Q: The target is a glutaredoxin from Methanomicrobiaceae: MEFTHIEGDGHIAVTLFSLSTCGHCKRTKAFLEENGVAYDYIDVDLLDGDTLTEVYDLVKTYNPRGSFPTLVIGERKTVIVGDRLDEIASALELAV

The starting binder is a nanobody: QVQLVESGGGLVQAGGSLRLSCAASERISDFDVRGWFRQAPGKEREFVAAIGWDGSVTDYADSVKGRFTISRDNNKNTISLQMNSLKPEDTAVYYCAAALLYIDDLEEEDFLHWGQGTQVTVSS

Where do they meet?

A: The site spans the target's helix residues H24, V44, D45, L52, T53 and Y56, loop residues L19, C22 and R65 through F68, and strand residue V81. Nanobody numbering is sequential along the chain. All structures and binding changes here come from prediction, not measurement.

Q: Taking that nanobody as the baseline, what does F31M+D59N do?

A: It is predicted to bind worse. In the baseline, CDR1's F31 rests on the target's L52, T53 and Y56, while CDR2's D59 forms a salt bridge with target R65. The mutant gives up both ring and charge, and cannot be placed reliably.

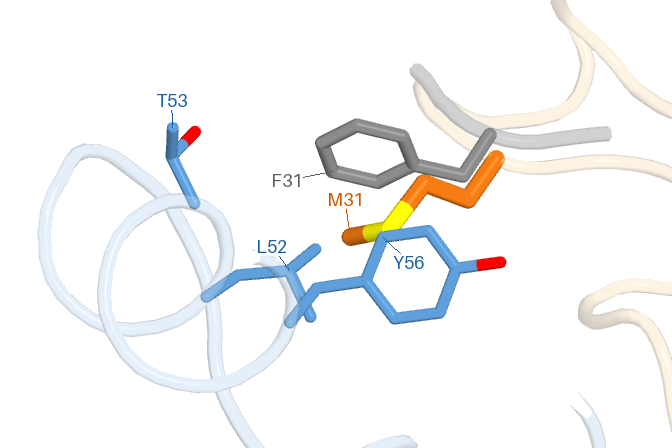
F31M beside target L52, T53 and Y56, with the old side chain gray, the new orange and target residues blue. Each close-up shows one of several predicted models, with close polar atoms joined by dashes; some don't hold up in repeat predictions, and the text doesn't count them.

Q: What about D30N+D104H?

A: The modelled interaction gets weaker. CDR1's D30 has no steady contact, but CDR3's D104 hydrogen-bonds to target H24 and F68 through its backbone and lies against V81 and G82. Histidine may crowd that spot, though the mutant's position is uncertain.

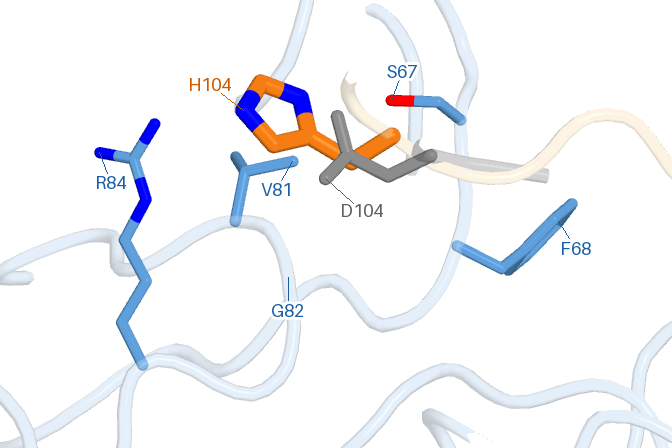
D104H with target F68, V81 and G82.

Q: And F31D+L101V?

A: This mutant is predicted to bind worse, with no dependable pose. CDR3's L101 sits among target L19, V44, D45, Y56 and F68. Valine has less reach, and aspartate replaces F31's ring with a charge, so both may sacrifice hydrophobic contact.

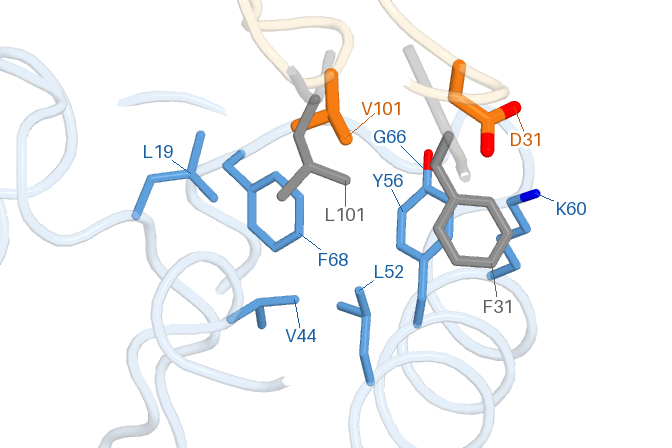
L101V+F31D with target L19, V44, L52, Y56 and F68.

Q: How does L101N+E107W fare?

A: The modelled interaction weakens, and the pose is unresolved. Asparagine brings a polar amide to L101's largely hydrophobic surroundings, a plausible cost. CDR3's E107 only grazes target H24, and the effect of tryptophan there is unknown.

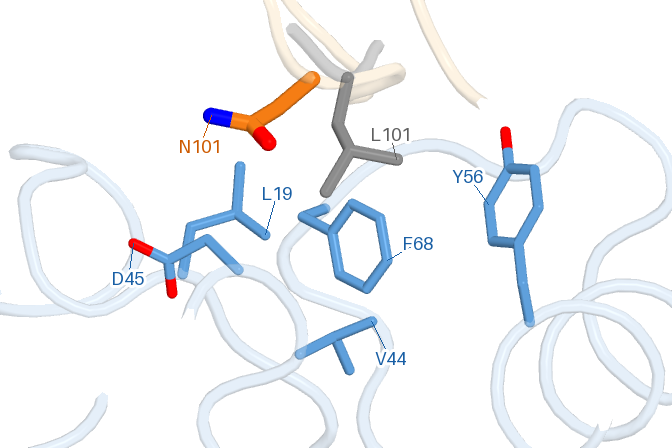
L101N overlaid on the baseline pose, with target L19, V44, Y56 and F68.

Q: What happens with V33P+I103D?

A: It is predicted to bind worse. CDR3's I103 leans on target L19 and C22, nonpolar partners that probably suit a carboxylate poorly. V33 makes no steady contact, but proline could reshape CDR1. No trustworthy pose emerges to clarify either effect.

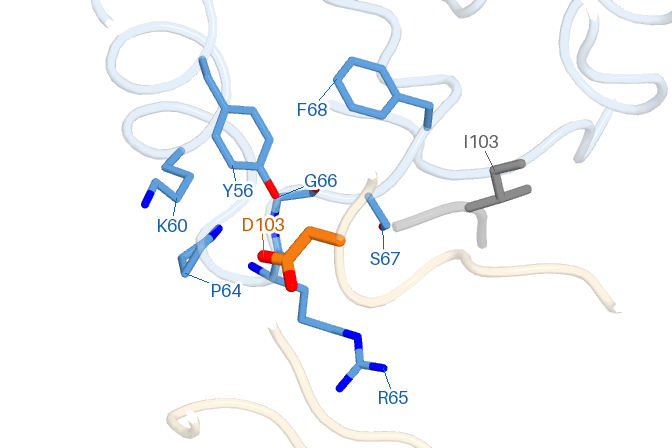
I103D overlaid on the baseline pose, with target R65, G66, S67 and F68.

Q: And D59E+L101I?

A: The modelled interaction gets weaker, with no settled placement. Glutamate keeps the charge facing target R65 but adds length, and isoleucine keeps leucine's size but branches earlier. Geometry may therefore matter at one or both positions.

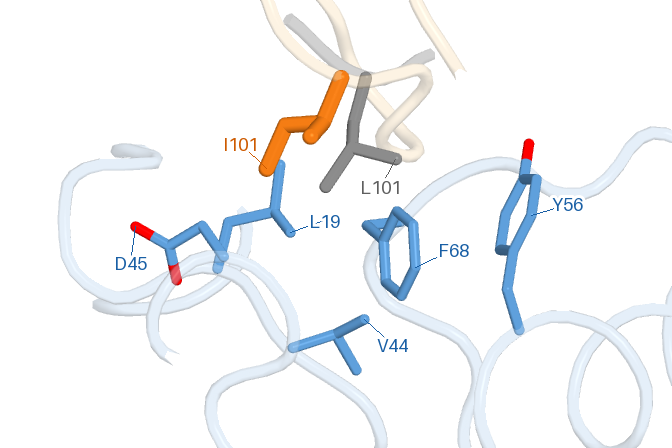
L101I overlaid on the baseline pose, with target L19, V44, Y56 and F68.

Q: What does V57T+L101F do?

A: It is predicted to bind better and becomes the baseline. CDR2's T57 lies against target R65, as valine did. F101 keeps target L19, D45, Y56 and F68 as neighbours and trades V44 for L52. Its ring may fill this partly aromatic pocket more fully, although threonine could share the credit.

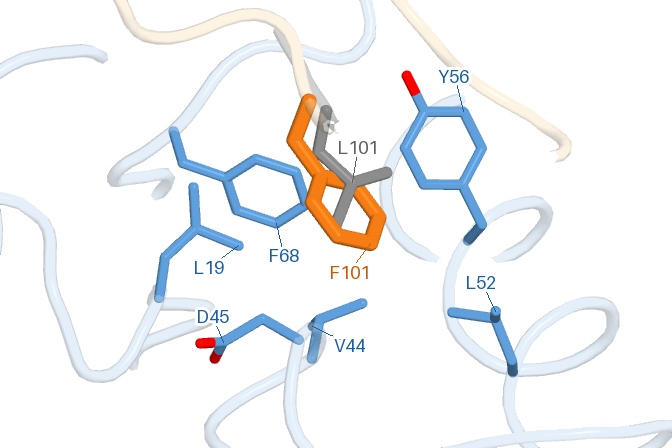
L101F with target L19, V44, D45, L52, Y56 and F68.

Q: From there, what about F101L+D105T?

A: The modelled interaction gets much weaker, and the pose is doubtful. Leucine removes the ring just gained. CDR3's D105 hydrogen-bonds to target H24 through its backbone, which threonine could also do, though its branching might distort the loop.

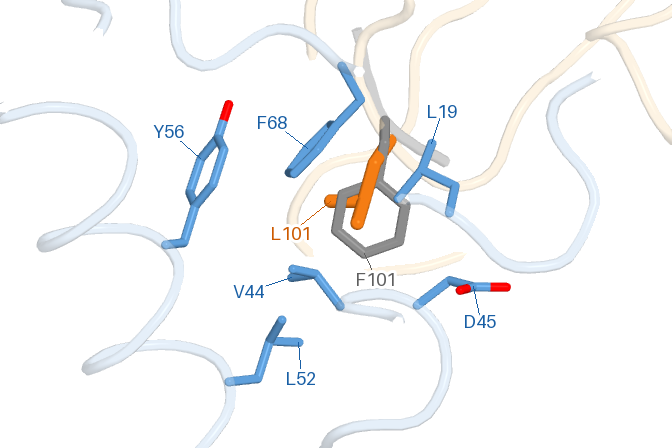
F101L with target L19, L52, Y56 and F68.

Q: And T57D+D104Y?

A: This mutant is predicted to bind far worse. Aspartate at 57 could in principle attract target R65, but no credible pose supports that. Tyrosine, like histidine earlier, may be too bulky where D104 meets target V81 and G82.

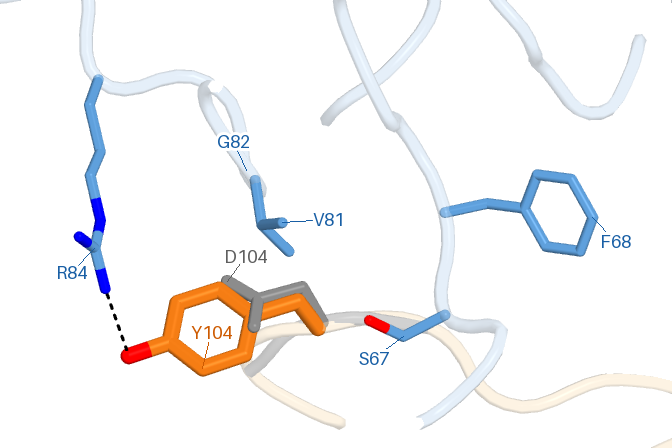
D104Y with target F68, V81 and G82.

Q: How does Y102H+D105S come out?

A: The modelled interaction weakens sharply, leaving the placement unclear. CDR3's Y102 rests on target S67 and pairs backbones with target F68. Histidine offers a smaller ring and serine removes D105's charge; either might unsettle this stretch.

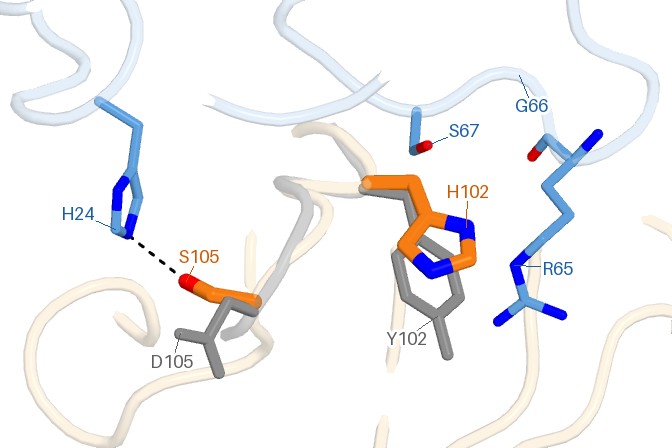
Y102H+D105S with target H24, R65, G66 and S67.

Q: What about D54E+I103Q?

A: It is predicted to bind much worse, without a reliable pose. CDR2's D54 forms a salt bridge with target K60, which the longer glutamate may misalign. Glutamine, like aspartate before it, puts a polar group where I103 meets target L19 and C22.

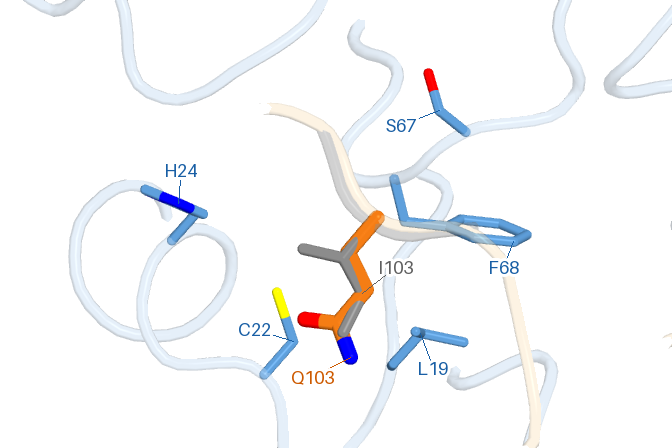
I103Q with target L19, C22 and H24.

Q: And F31V+F101L?

A: The modelled interaction gets far weaker, and the nanobody's position is uncertain. Both baseline rings touch target L52 and Y56. Smaller aliphatic side chains probably leave that shared surface poorly covered.

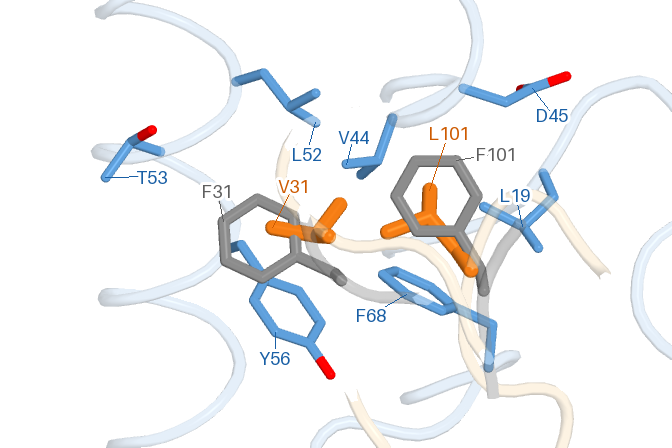
F101L+F31V with target L19, L52, Y56 and F68.

Q: What does D59G+Y102F do?

A: It is predicted to bind far worse, with no convincing pose. Glycine cannot form D59's salt bridge with target R65, whereas phenylalanine removes only Y102's hydroxyl. The missing charge is the simpler explanation, but neither substitution is isolated.

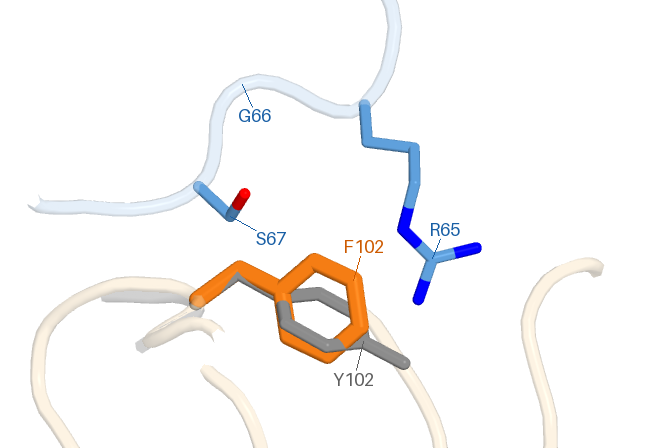
Y102F with target R65, G66 and S67.

Q: And D54V+Y102T?

A: The modelled interaction becomes much weaker. Valine has no charge to pair with target K60, and threonine lacks the ring that lay on target S67. Either could matter, and the pose is too uncertain to say.

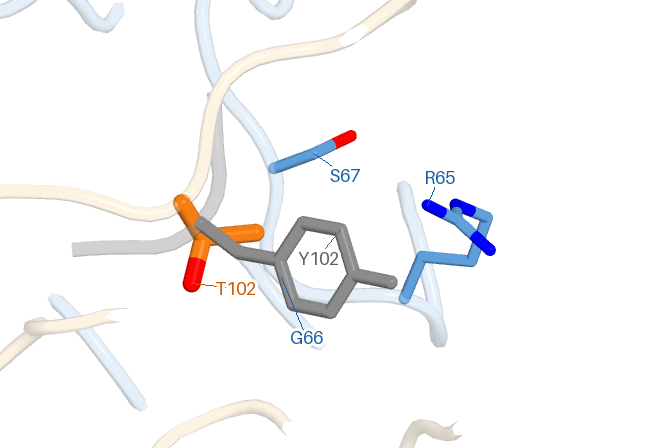
Y102T with target R65, G66 and S67.

Q: How about Y102F+D105Y?

A: This mutant is predicted to bind much worse and cannot be placed with confidence. The baseline's hydrogen bonds to target F68 and H24 here use backbone atoms, so they do not explain the drop. Y102's hydroxyl or D105's side chain might support the loop's shape.

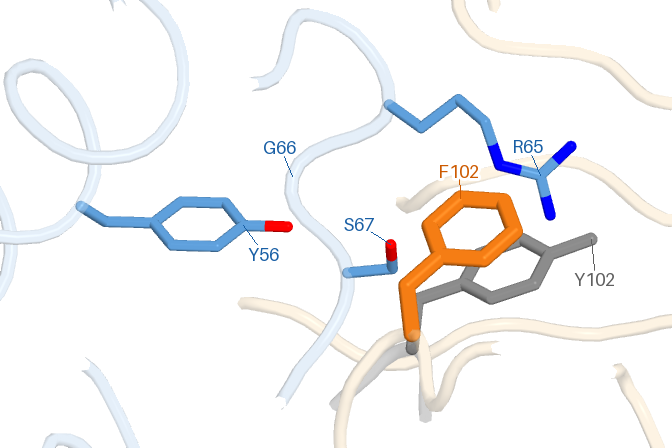
Y102F with target Y56, R65, G66 and S67.

Q: What happens with Y102H+D104W?

A: The modelled interaction gets far weaker, with no clear pose. Tryptophan is larger still than the other rings tried beside target V81 and G82, which fits the crowding idea. Y102H could also contribute.

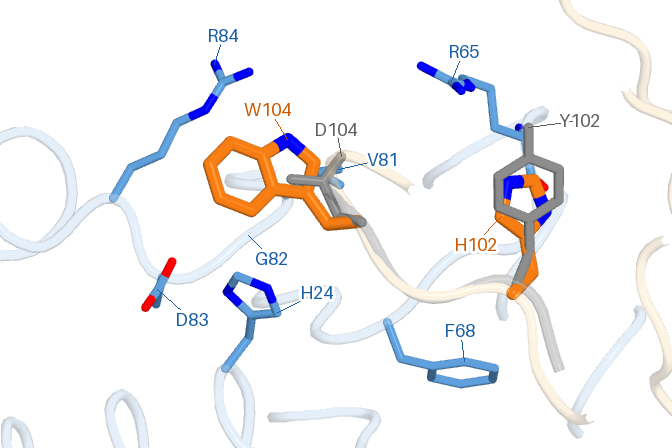
D104W+Y102H with target H24, F68, V81 and G82.

Q: And F31Y+D104A?

A: It is predicted to bind better and takes over as the baseline. Y31 stays on target L52 and Y56. A104 no longer touches target V81 and G82 but keeps both backbone hydrogen bonds, suggesting that the carboxylate is dispensable.

Elsewhere, the nanobody's T58 gains a backbone hydrogen bond to target R65, and I103 reaches target H24. D105 now sits near the target's like-charged D83, a possible cost. The gain cannot be assigned to either substitution alone.

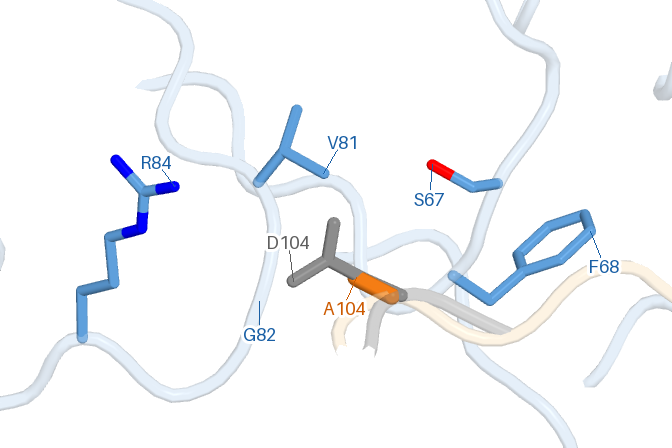
D104A with target F68, V81 and G82.

Q: What about D30K+W53R?

A: The modelled interaction gets stronger, and both substitutions are kept. D30 had no steady partner, whereas K30 hydrogen-bonds to target T53, perhaps thanks to its longer reach. The nanobody's W53 in CDR2 only brushed target Y56 and K60, and R53 makes no steady contact. The new bond may help, as may added positive charge facing an acidic target.

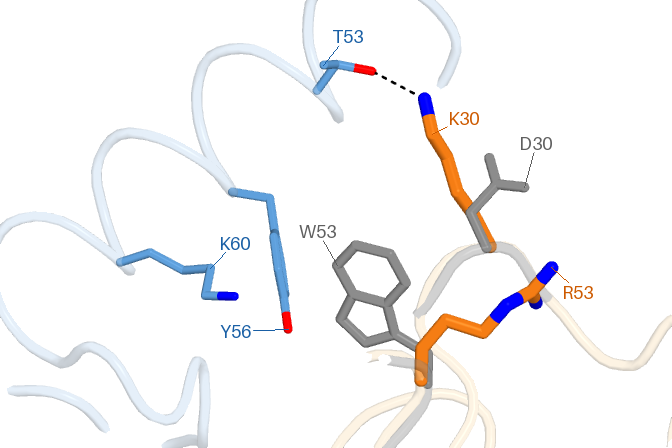
W53R+D30K with target T53, Y56 and K60.

Q: Which design comes out best overall?

A: The one carrying D30K+F31Y+W53R+V57T+L101F+D104A, which has a confidently modelled interface and is predicted to bind far better than the start: QVQLVESGGGLVQAGGSLRLSCAASERISKYDVRGWFRQAPGKEREFVAAIGRDGSTTDYADSVKGRFTISRDNNKNTISLQMNSLKPEDTAVYYCAAALFYIADLEEEDFLHWGQGTQVTVSS

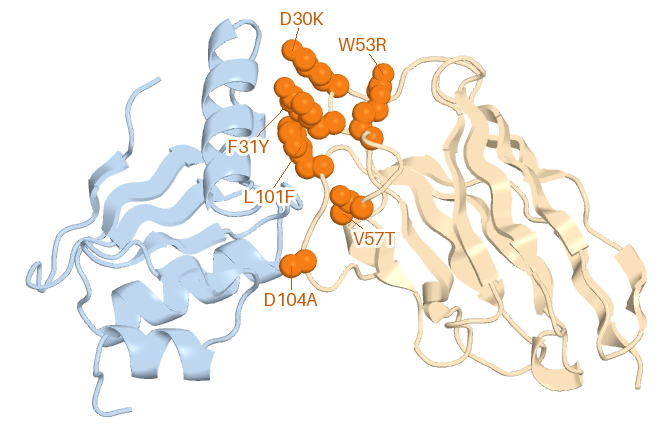
The final complex, with the target pale blue, the nanobody pale orange and side chains that differ from the start as orange spheres.

Q: What does this target want from a binder?

A: The predictions favor a CDR3 that hydrogen-bonds through its backbone to target H24 and F68. Along it, they favor phenylalanine at 101 against target L19, L52 and F68, tyrosine at 102 on S67, hydrophobic isoleucine at 103 on L19 and C22, and a small residue at 104. Outside CDR3, they favor an aromatic ring at 31 over target L52 and Y56, lysine at 30 reaching T53, and T57 and D59 beside R65.

They disfavor bulky rings at 104, polar side chains at 103, nonaromatic residues at 31, and the replacements tried for D54, D59, Y102 and D105. Every mutant carries two substitutions, so each of these preferences is an inference from pairs.